Q: This target has a single tryptophan, and it sits in a stretch crowded with acidic residues. What is the protein, and what are we putting against it?

A: It is a bacterial BFN domain-containing protein, and the binder is an antibody Fv with a heavy chain (HC) and a light chain (LC). Structures and outcomes alike are computed: each effect comes from comparing how a prediction model rates the interface with and without the change. Whether any of these designs really binds is unknown.

Q: Then here are the sequences, with residues counted straight along each chain.
Target: MNKTVIEVHVRAVLPTTGGCAVFIGNSDKVFIVYVDQTVGSAITMFMREMSKERPLTHDLMAHLMTAVGAHVERVIINDLKNATYYARMIIAAENELQQKKIIELDARPSDCIAMATQQKAPIYVSQEVWDEVEDMSDVLRKMEEEGLKPEIDPESEATEEE
Starting design: VH: EVQLVQSGAEVKKPGSSVKVSCKASGYTSTTDRIHWVRQAPGQGLEWIGYIIPEFDFSKYAQKFQGRVTLTSDKSTSTAYMELSSLRSEDTAVYYCARYNGGQAKIEVWGQGTTVTVSS VL: DIQMTQSPSSLSASVGDRVTITCRASEHILDSLSWYQQKPGKVPKLLIYNAKKLQEGVPSRFSGSGSGTDFTLTISSLQPEDVATYYCQHSFKPPTTFGQGTRLEIK

Modelled complex:
Amino acid sequence: MNKTVIEVHVRAVLPTTGGCAVFIGNSDKVFIVYVDQTVGSAITMFMREMSKERPLTHDLMAHLMTAVGAHVERVIINDLKNATYYARMIIAAENELQQKKIIELDARPSDCIAMATQQKAPIYVSQEVWDEVEDMSDVLRKMEEEGLKPEIDPESEATEEE
Amino acid sequence: EVQLVQSGAEVKKPGSSVKVSCKASGYTSTTDRIHWVRQAPGQGLEWIGYIIPEFDFSKYAQKFQGRVTLTSDKSTSTAYMELSSLRSEDTAVYYCARYNGGQAKIEVWGQGTTVTVSS
Amino acid sequence: DIQMTQSPSSLSASVGDRVTITCRASEHILDSLSWYQQKPGKVPKLLIYNAKKLQEGVPSRFSGSGSGTDFTLTISSLQPEDVATYYCQHSFKPPTTFGQGTRLEIK
């Protein structure tokens, strides 16, 4: 790969009036990806490894992947245009003849983060996006000092990310 | 259409404080920022700070640190700027402006609030 | 803090002229730059954002160019209603400072 990528981790998921704020980054910088309530709840449940009575949509997707010999290998937040993030999901698959295939899908950043968190796959950010995002570490630090309370209502319908 | 409506003109004495309101009407996003900018007579635009209402998080220009406080009331969609220890140099038109996080631009400005500081 | 320096401070031009106003940032700001027009007694009006993107409703004679530290606002054919003061502002990191302004007049 000729491009540099930065490994990041989900640091917190905080409820907002219109959905959730996903704080993602590393020790150098944290930025925010805004997601709908439903996906924010899924990310929180996956982060906490919570037991669920019913599978979420992302659980169904992972189950389908496993059934065909595939898994999420990594995700990359690779573009930022007009304050909208774009991402790719990198899926590794192996058929019954042990032939390996890499599948790259354009996907919503929210779904990429959810699937990566669920499957404990690494999350990357391209250097171009990393350089462009505003550091929101101070916001996260303020919320942590005030007793971080990621409360998410799973009853909300999904909202398309920009 | 989004509009920002500011409170009326104020005449203040040196050493006092002023609090300017900025009420948003129409559709707004909780991720938006409200910027505050002033313009002294015959002068250019000067950035004061911003607030992110959703997180009650503010940043200020160093020049105003310690004298300005930005707050918001999400229930009324109103942002406030309070400037204390007023001096004659603070005489200016004070604007609020909305930064749209979804489009990464400032396209909506309030009508301005004239603050006059004189003895 | 990032300083924004506009040039010229003022200029006069004739109707139909091509007008160029420049803005220089003291640090690299990618394309995080906006241009505003302010007519006397009016609030600022956004013309260009992200260095090159034309705001909805702004005449196409306005254009923006540049990236990094050097940016330009161009009016391809000056009209009488373009008499105003023009400001640049970066949005790269706080404080999101303005240039000092450029007064544009008709000869």
């Amino acid at each position: 790969m000729n491009k540099t990528v930065i490994e990041v981790h989900v640091r917190a998921v905080l409820p907002t009036t219109g959905g959730c704020a996903v704080f993602i980054g590393n020790s150098d910088k944290v930025f925010i990806v805004y997601v709908d309530q439903t996906v924010g709840s899924a990310i929180t449940m996956f982060m906490r490894e919570m037991s669920k009575e019913r599978p979420l949509t992302h659980d169904l997707m992972a189950h389908l992947m496993t059934a065909v010999g595939a898994h999420v290998e990594r995700v990359i937040i690779n573009d930022l245009k007009n304050a909208t993030y774009y991402a790719r999901m990198i899926i590794a698959a192996e058929n019954e003849l042990q032939q390996k295939k890499i599948i790259e899908l354009d996907a919503r950043p929210s779904d990429c983060i959810a699937m990566a968190t669920q499957q404990k796959a690494p999350i990357y950010v391209s250097q171009e996006v990393w350089d462009e995002v505003e550091d929101m570490s101070d916001v996260l630090r303020k919320m942590e000092e005030e007793g971080l309370k990621p409360e998410i209502d799973p009853e909300s319908e999904a909202t398309e990310e920009e | 259409e989004v509009q920002l409506v500011q409170s009326g003109a104020e005449v203040k004495k040196p050493g006092s404080s002023v609090k300017v309101s900025c009420k948003a009407s129409g559709y707004t996003s909780t991720t938006d920022r409200i910027h505050w900018v002033r313009q002294a007579p015959g002068q250019g635009l000067e950035w004061i700070g911003y607030i992110i209402p959703e997180f009650d998080f503010s940043k200020y220009a160093q020049k105003f640190q310690g004298r300005v406080t930005l707050t918001s009331d999400k229930s009324t969609s109103t942002a406030y700027m309070e400037l204390s220890s007023l001096r004659s140099e603070d005489t200016a038109v004070y604007y609020c402006a909305r930064y749209n996080g979804g489009q990464a631009k400032i396209e909506v400005w309030g009508q301005g609030t004239t603050v006059t500081v004189s003895s | 803090d990032i300083q924004m320096t506009q040039s010229p401070s003022s200029l006069s031009a004739s109707v139909g002229d091509r007008v160029t106003i420049t803005c220089r940032a003291s640090e690299h700001i990618l394309d995080s730059l906006s241009w505003y027009q302010q007519k006397p007694g009016k609030v600022p009006k956004l013309l260009i954002y992200n260095a090159k993107k034309l705001q909805e409703g702004v005449p196409s004679r306005f254009s923006g160019s540049g990236s990094g530290t050097d940016f330009t606002l161009t009016i391809s054919s000056l009209q009488p209603e373009d008499v105003a003061t023009y400001y640049c502002q970066h949005s790269f990191k706080p404080p999101t400072t303005f240039g000092q302004g450029t007064r544009l007049e008709i000869k």
The tryptophan is Trp130, with Glu128, Asp131, Glu132, Glu134 and Asp135 close by in sequence. The starting design is the first reference. Trial 1 pairs two substitutions, HC p.Thr31Phe in CDR-H1 and HC p.Glu54Leu in CDR-H2. How would you classify the variant?

A: As affinity-reducing, by a large predicted margin, so the reference stands. In the reference, HC Thr31 lies against target Tyr34, while HC Glu54 touches Thr16 and hydrogen-bonds to Thr17, both to its side chain and to its backbone. The variant has no reliably predicted placement, so its new contacts can't be read. Leucine cannot make Glu54's hydrogen bonds, which may be part of the loss, but the pair doesn't show how much each change costs.

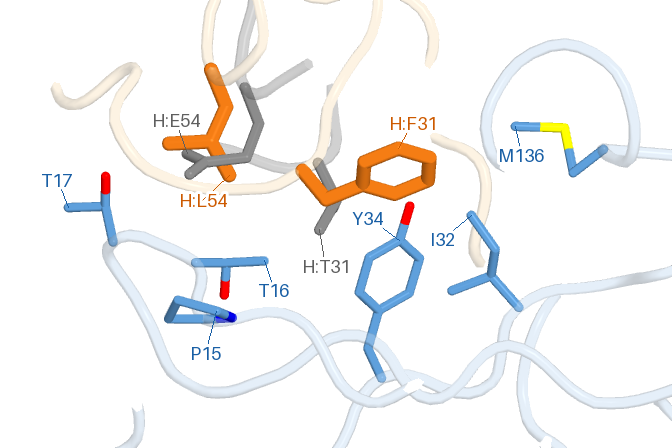
HC p.Thr31Phe and HC p.Glu54Leu, laid onto the earlier design's pose near target Thr16, Thr17 and Tyr34, with the old side chains gray, the new ones orange and the target's residues blue. These views use one predicted model apiece and draw its polar contacts as dashes; the discussion ignores those that don't recur across predictions.

Q: Trial 2 joins HC p.Thr30Asn in CDR-H1 to HC p.Phe57Gln in CDR-H2. Is the interaction with the target likely to be reinforced?

A: No, it is likely undermined, and severely; the reference is kept. HC Thr30 only grazes target Thr17, whereas HC Phe57 rests on Asp138 and Val139. Glutamine is polar and lacks the aromatic ring, so it probably suits Val139 less well. The model doesn't settle on a pose for the variant, and the two changes aren't separated.

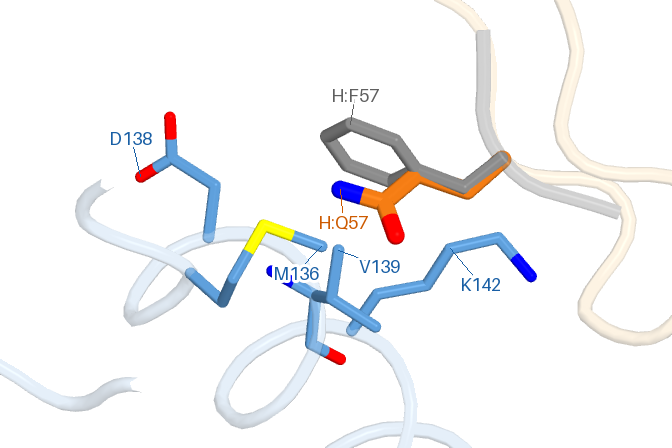
HC p.Phe57Gln, laid onto the earlier design's pose beside target Asp138, Val139 and Lys142.

Q: Trial 3 changes two CDR-H1 residues, HC p.Thr31Arg and HC p.Arg33Ala. Does the variant gain or lose affinity?

A: It is likely to lose affinity, by a wide margin in the predictions, and the reference is unchanged. HC Arg33 forms a salt bridge with target Glu134, and HC Thr31 touches Tyr34. Alanine has no charge with which to answer Glu134, a plausible reason for the drop. What Arg31 contributes is hidden, because the pair is tested together and its predicted position can't be trusted.

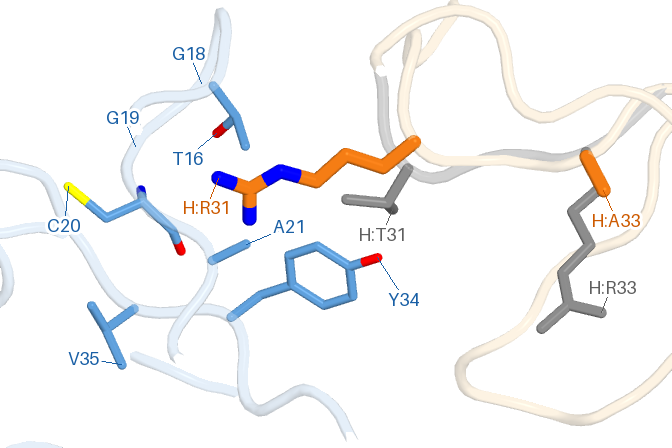
HC p.Thr31Arg and HC p.Arg33Ala, laid onto the earlier design's pose around target Tyr34.

Q: Trial 4 has HC p.Glu54Tyr in CDR-H2 and HC p.Gln103Asn in CDR-H3. Better, worse or tie?

A: Worse, and predicted to be far worse, so the reference holds. This trial again removes HC Glu54, with its hydrogen bonds to target Thr17. Tyrosine brings a ring but not the carboxylate, and that may be a poor trade beside two threonines. HC Gln103 makes only marginal contact with Asn82 and Ala83, so its part looks smaller, though nothing here isolates it. The modelled pose is too uncertain to show what replaces the old contacts.

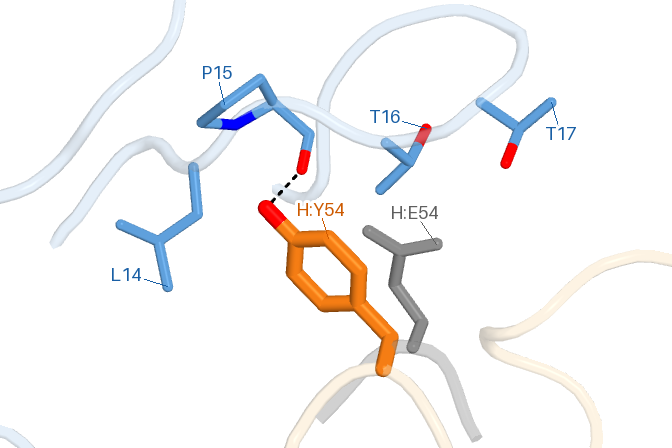
HC p.Glu54Tyr near target Pro15, Thr16 and Thr17.

Q: Trial 5 combines HC p.Phe55Leu in CDR-H2 with LC p.Tyr49Asn in the light-chain framework. How would that change the interaction?

A: It would weaken it greatly, according to the model, and the reference stays. HC Phe55 sits among target Phe23, Ile32 and Val139, and its backbone also hydrogen-bonds to Lys142. Leucine is still nonpolar but smaller and not aromatic, so it may fill that greasy site less well. LC Tyr49 merely brushes Asn82. With no dependable pose and two changes at once, the blame can't be divided.

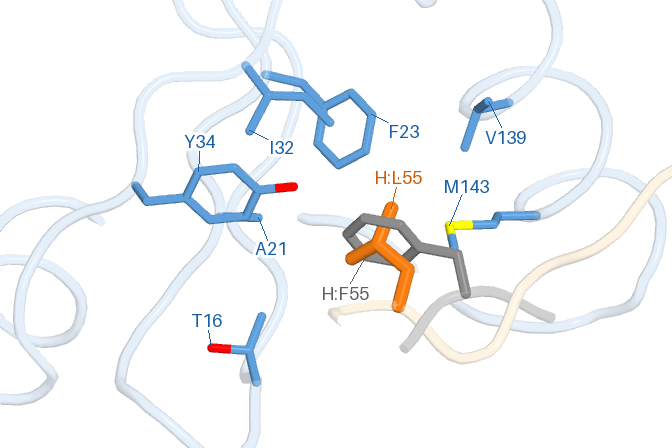
HC p.Phe55Leu among target Phe23, Ile32 and Val139.

Q: Trial 6 takes HC p.Arg33Ala by itself. Does it weaken or strengthen the grip on the target?

A: It weakens it, and the predicted loss is large; the reference remains. This is the cleaner test that trial 3 couldn't give. HC Arg33 pairs with target Glu134, and the substitution removes that positive charge, which probably matters at so acidic a surface. The model can't place the variant with confidence, but here the loss does belong to one residue.

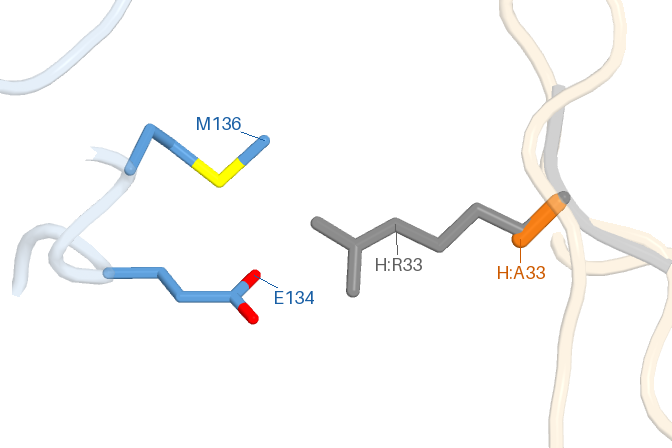
HC p.Arg33Ala, laid onto the earlier design's pose near target Glu134 and Met136.

Q: Trial 7 is another single substitution, HC p.Asp56Tyr in CDR-H2, between the two phenylalanines. How would you classify it?

A: Affinity-reducing, again with a large predicted loss, so the reference doesn't move. HC Asp56 has only slight contact with target Lys142. Tyrosine gives up a negative charge near that lysine, which could hurt, but so slight a contact doesn't really explain so big a drop. The variant's pose is unresolved, so the cause stays open.

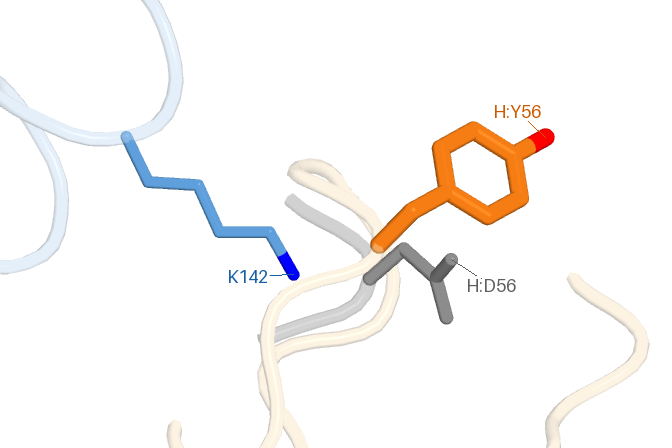
HC p.Asp56Tyr near target Lys142.

Q: Trial 8 turns to the light chain, with LC p.Asp31Arg in CDR-L1 and LC p.Lys53Arg in CDR-L2. Is the interaction likely to be reinforced?

A: Yes, likely reinforced, by a plain predicted margin, and this variant becomes the reference. Neither original residue holds a steady contact with the target. In the new model, LC Arg31 forms a salt bridge with Asp131 and LC Arg53 forms one with Glu132, while the unchanged LC Asn50 also settles against Glu132. Positive charge facing acidic residues is the likely reason. The two arginines arrive together, so neither can claim the gain.

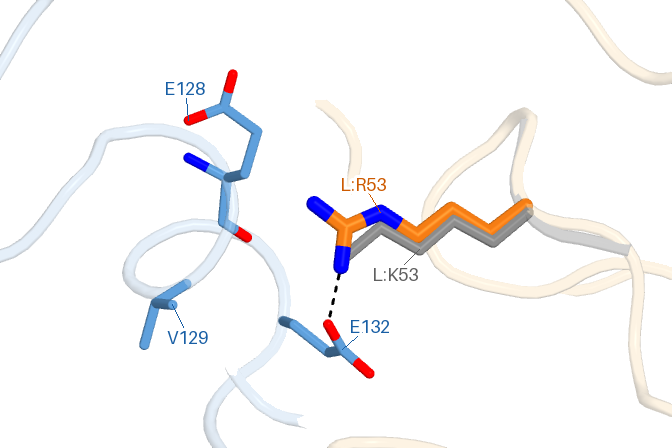
LC p.Lys53Arg near target Glu128 and Glu132, with the old binder laid onto the new pose.

Q: With both arginines in the reference, trial 9 makes HC p.Phe57Asp. Gain or loss?

A: It is likely to lose affinity, with a large predicted drop, so the two-arginine reference stays. HC Phe57 now touches target Lys142 as well as Asp138 and Val139. Aspartate swaps a nonpolar ring for a negative charge, and close to Asp138 that charge is probably unwelcome, whatever Lys142 might offer. No trustworthy pose emerges, but the change stands alone, so the loss is its own.

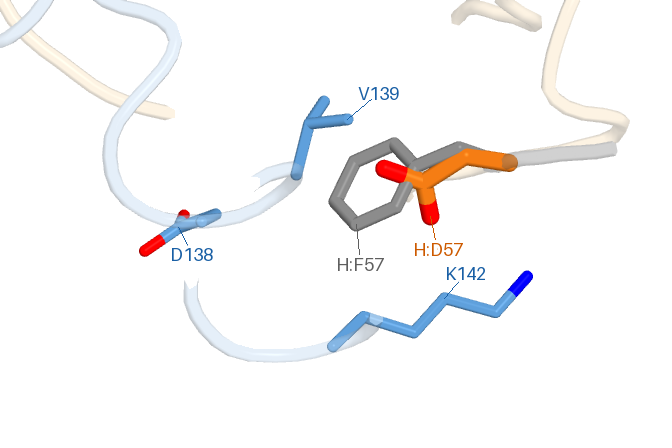
HC p.Phe57Asp, laid onto the earlier design's pose by target Asp138, Val139 and Lys142.

Q: Trial 10 substitutes LC p.Leu30Tyr in CDR-L1, next to the new Arg31. Better, worse or tie?

A: Better, by a plain predicted step, and it is carried forward into the reference. LC Leu30 has no lasting contact with the target, whereas LC Tyr30 lies against Lys29, Trp130 and Asp131. An aromatic side chain probably suits the tryptophan. LC Arg31 also gains contacts, including a hydrogen bond to the backbone of Glu128. On the heavy chain, Arg33 loses its packing against Glu134 and Gly102 a backbone hydrogen bond to it, yet the balance is still favorable.

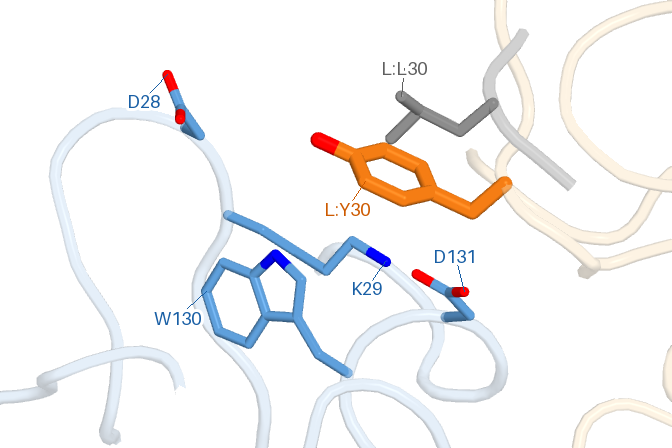
LC p.Leu30Tyr near target Lys29, Trp130 and Asp131.

Q: Trial 11 pairs HC p.Phe57Trp with LC p.Tyr30Leu, which restores the earlier leucine. How would that change the interaction?

A: It would weaken it, with a large predicted loss, and the reference keeps Phe57 and Tyr30. HC Trp57 touches the same three target residues that Phe57 did. LC Leu30 keeps Asp131 but gives up Lys29 and Trp130, and the salt bridge between HC Lys59 and Asp138 disappears. Trial 10 suggests that losing Tyr30 costs something. Whether the bulkier tryptophan adds to the damage can't be told from this pair.

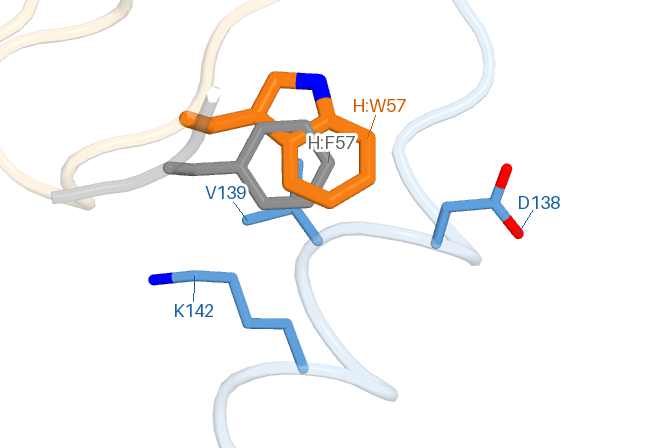
HC p.Phe57Trp against target Asp138, Val139 and Lys142.

Q: Trial 12 has HC p.Asn100His in CDR-H3 and LC p.Pro94Glu in CDR-L3. Does this weaken or strengthen the grip?

A: It weakens it, by a plain predicted margin, so the reference is kept. HC Asn100 rests on target Ala83, and histidine barely keeps that contact. LC Pro94 lies at the edge of Glu134, and LC Glu94 ends up close to Asp138, where like charges probably repel. HC Arg33 picks up new contacts with Glu134 and Asp135, but HC Tyr50 loses its hydrogen bond to Glu134. The two substitutions aren't isolated.

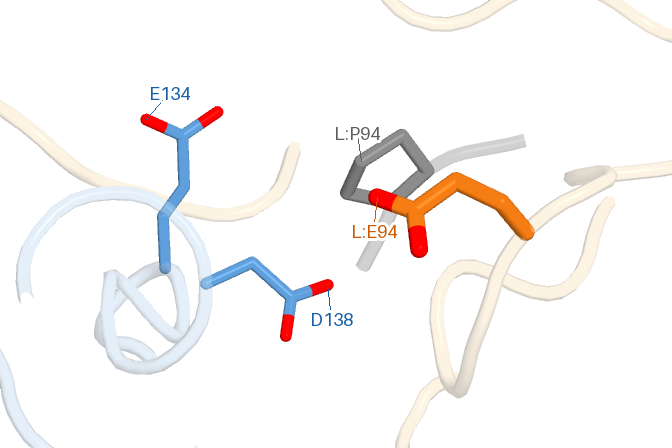
LC p.Pro94Glu near target Glu134 and Asp138.

Q: Trial 13 sets HC p.Ile52Tyr in CDR-H2 alongside LC p.Phe92Val in CDR-L3. How would you classify it?

A: As neutral: the predicted affinity is about the same, and the reference stays as it is. HC Tyr52 gains a hydrogen bond to target Tyr34 and firmer contact with Met136. LC Val92 loses the ring's contacts with Lys29 and Asp135 but retains the backbone pairing with Asp135. HC Tyr50 again loses its hydrogen bond to Glu134. Gains and losses may simply offset each other.

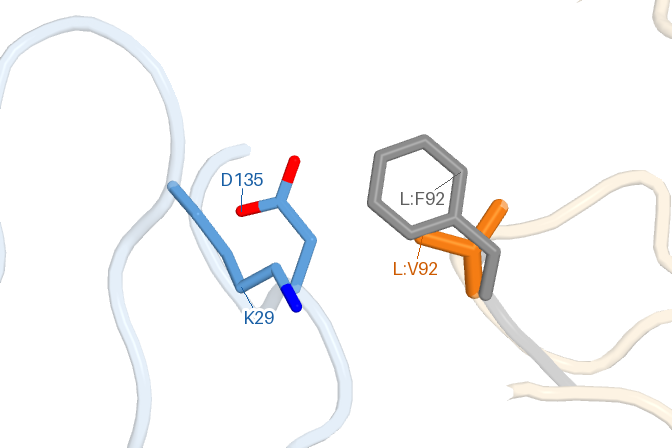
LC p.Phe92Val near target Lys29 and Asp135.

Q: Trial 14 is a single substitution, LC p.Ser32Asn, at the CDR-L1 position after Arg31. Is the interaction likely to be reinforced?

A: Yes, likely reinforced, by a plain predicted margin, and Asn32 joins the reference. LC Ser32 only skims target Asp131, Glu132 and Val133. LC Asn32 hydrogen-bonds to the backbone of Val133. Asparagine's longer polar side chain is probably better able to reach that partner, and it does so without adding negative charge to an acidic patch.

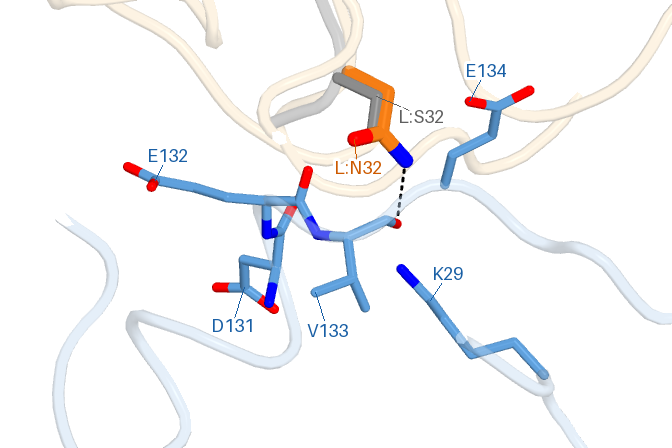
LC p.Ser32Asn near target Glu132 and Val133.

Q: Trial 15 tests LC p.Arg31Tyr in that updated reference. Gain or loss?

A: It is likely to lose affinity, and the predicted loss is large, so Arg31 stays in the reference. There, LC Arg31 bridges target Glu128 and Glu132 and pairs with Asp131 through its backbone. LC Tyr31 keeps no steady contact at all. Its neighbors suffer too: Tyr30 lets go of Lys29 and Trp130, and Asn32 loses Val133. An uncharged ring probably can't replace a positive charge among so many acids.

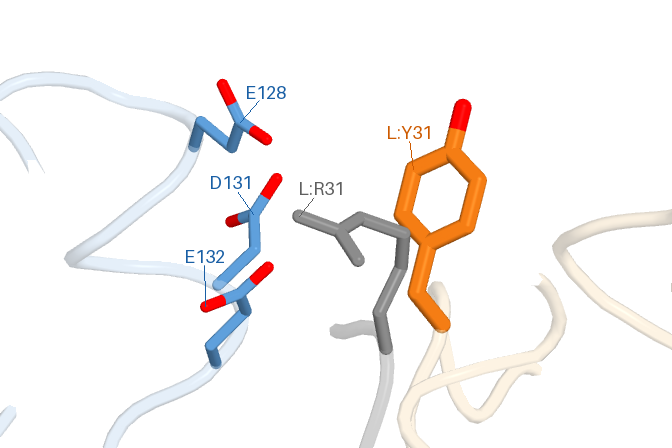
LC p.Arg31Tyr near target Glu128, Asp131 and Glu132.

Q: Trial 16 brings together HC p.Thr31Arg in CDR-H1 and HC p.Gly101Ile in CDR-H3. Better, worse or tie?

A: Worse, by a plain predicted margin; the reference is retained. The new side chains do find partners: HC Arg31 still touches target Tyr34 and hydrogen-bonds to the backbone of Thr17, and HC Ile101 also meets Tyr34. Elsewhere, though, HC Arg33 loses Met136, HC Phe55 loses its backbone hydrogen bond to Lys142, and HC Gln103 loses Leu80. Those losses may outweigh the local gains, but the pair doesn't show which change causes them.

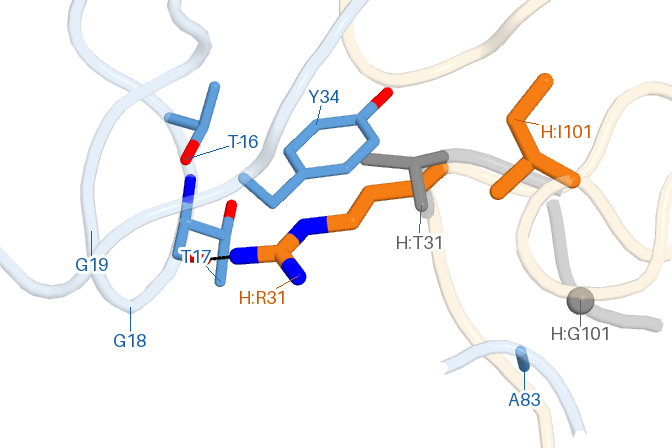
HC p.Thr31Arg and HC p.Gly101Ile near target Thr17, Tyr34 and Ala83.

Q: So which design finishes as the overall best?

A: The reference from trial 14. It carries LC Tyr30, Arg31, Asn32 and Arg53, its heavy chain is unchanged, and it is predicted to be far better than the start.
Final design: VH: EVQLVQSGAEVKKPGSSVKVSCKASGYTSTTDRIHWVRQAPGQGLEWIGYIIPEFDFSKYAQKFQGRVTLTSDKSTSTAYMELSSLRSEDTAVYYCARYNGGQAKIEVWGQGTTVTVSS VL: DIQMTQSPSSLSASVGDRVTITCRASEHIYRNLSWYQQKPGKVPKLLIYNAKRLQEGVPSRFSGSGSGTDFTLTISSLQPEDVATYYCQHSFKPPTTFGQGTRLEIK

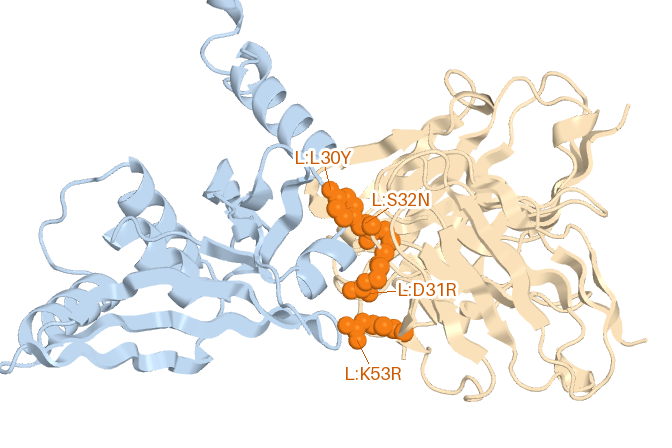
The whole final complex, with the target pale blue, the binder pale orange and the side chains that differ from the start shown as orange spheres.

Q: What does this target want from a binder?

A: The predictions favor positive charge facing its acidic stretch. HC Arg33 answers Glu134, and LC Arg31 answers Glu128 and Glu132; replacing either one alone is predicted to be very costly. LC Arg53 appears to help in the same way, though it was only tested together with Arg31. Beside them, LC position 30 favors an aromatic residue against Trp130, and LC position 32 a polar one that can reach the backbone of Val133.

On the heavy chain, CDR-H2 supplies the nonpolar contacts. Phe55 fits the pocket around Phe23, Ile32 and Val139, and Phe57 covers Val139. Aspartate at 57 is clearly disfavored; the cases against glutamine and tryptophan there, and against leucine at 55, rest on paired changes. Glu54 seems worth keeping for Thr17, with the same caution, and Asp56 should stay, although its contacts don't fully say why.

What to avoid, then, is losing the arginines or placing negative charge near Asp138, as Asp57 does and as Glu94 on the light chain may. LC position 92 looks more forgiving, since valine came through a paired trial without a predicted loss. And a new contact isn't enough in itself: trial 16 gains several and is still predicted to be worse.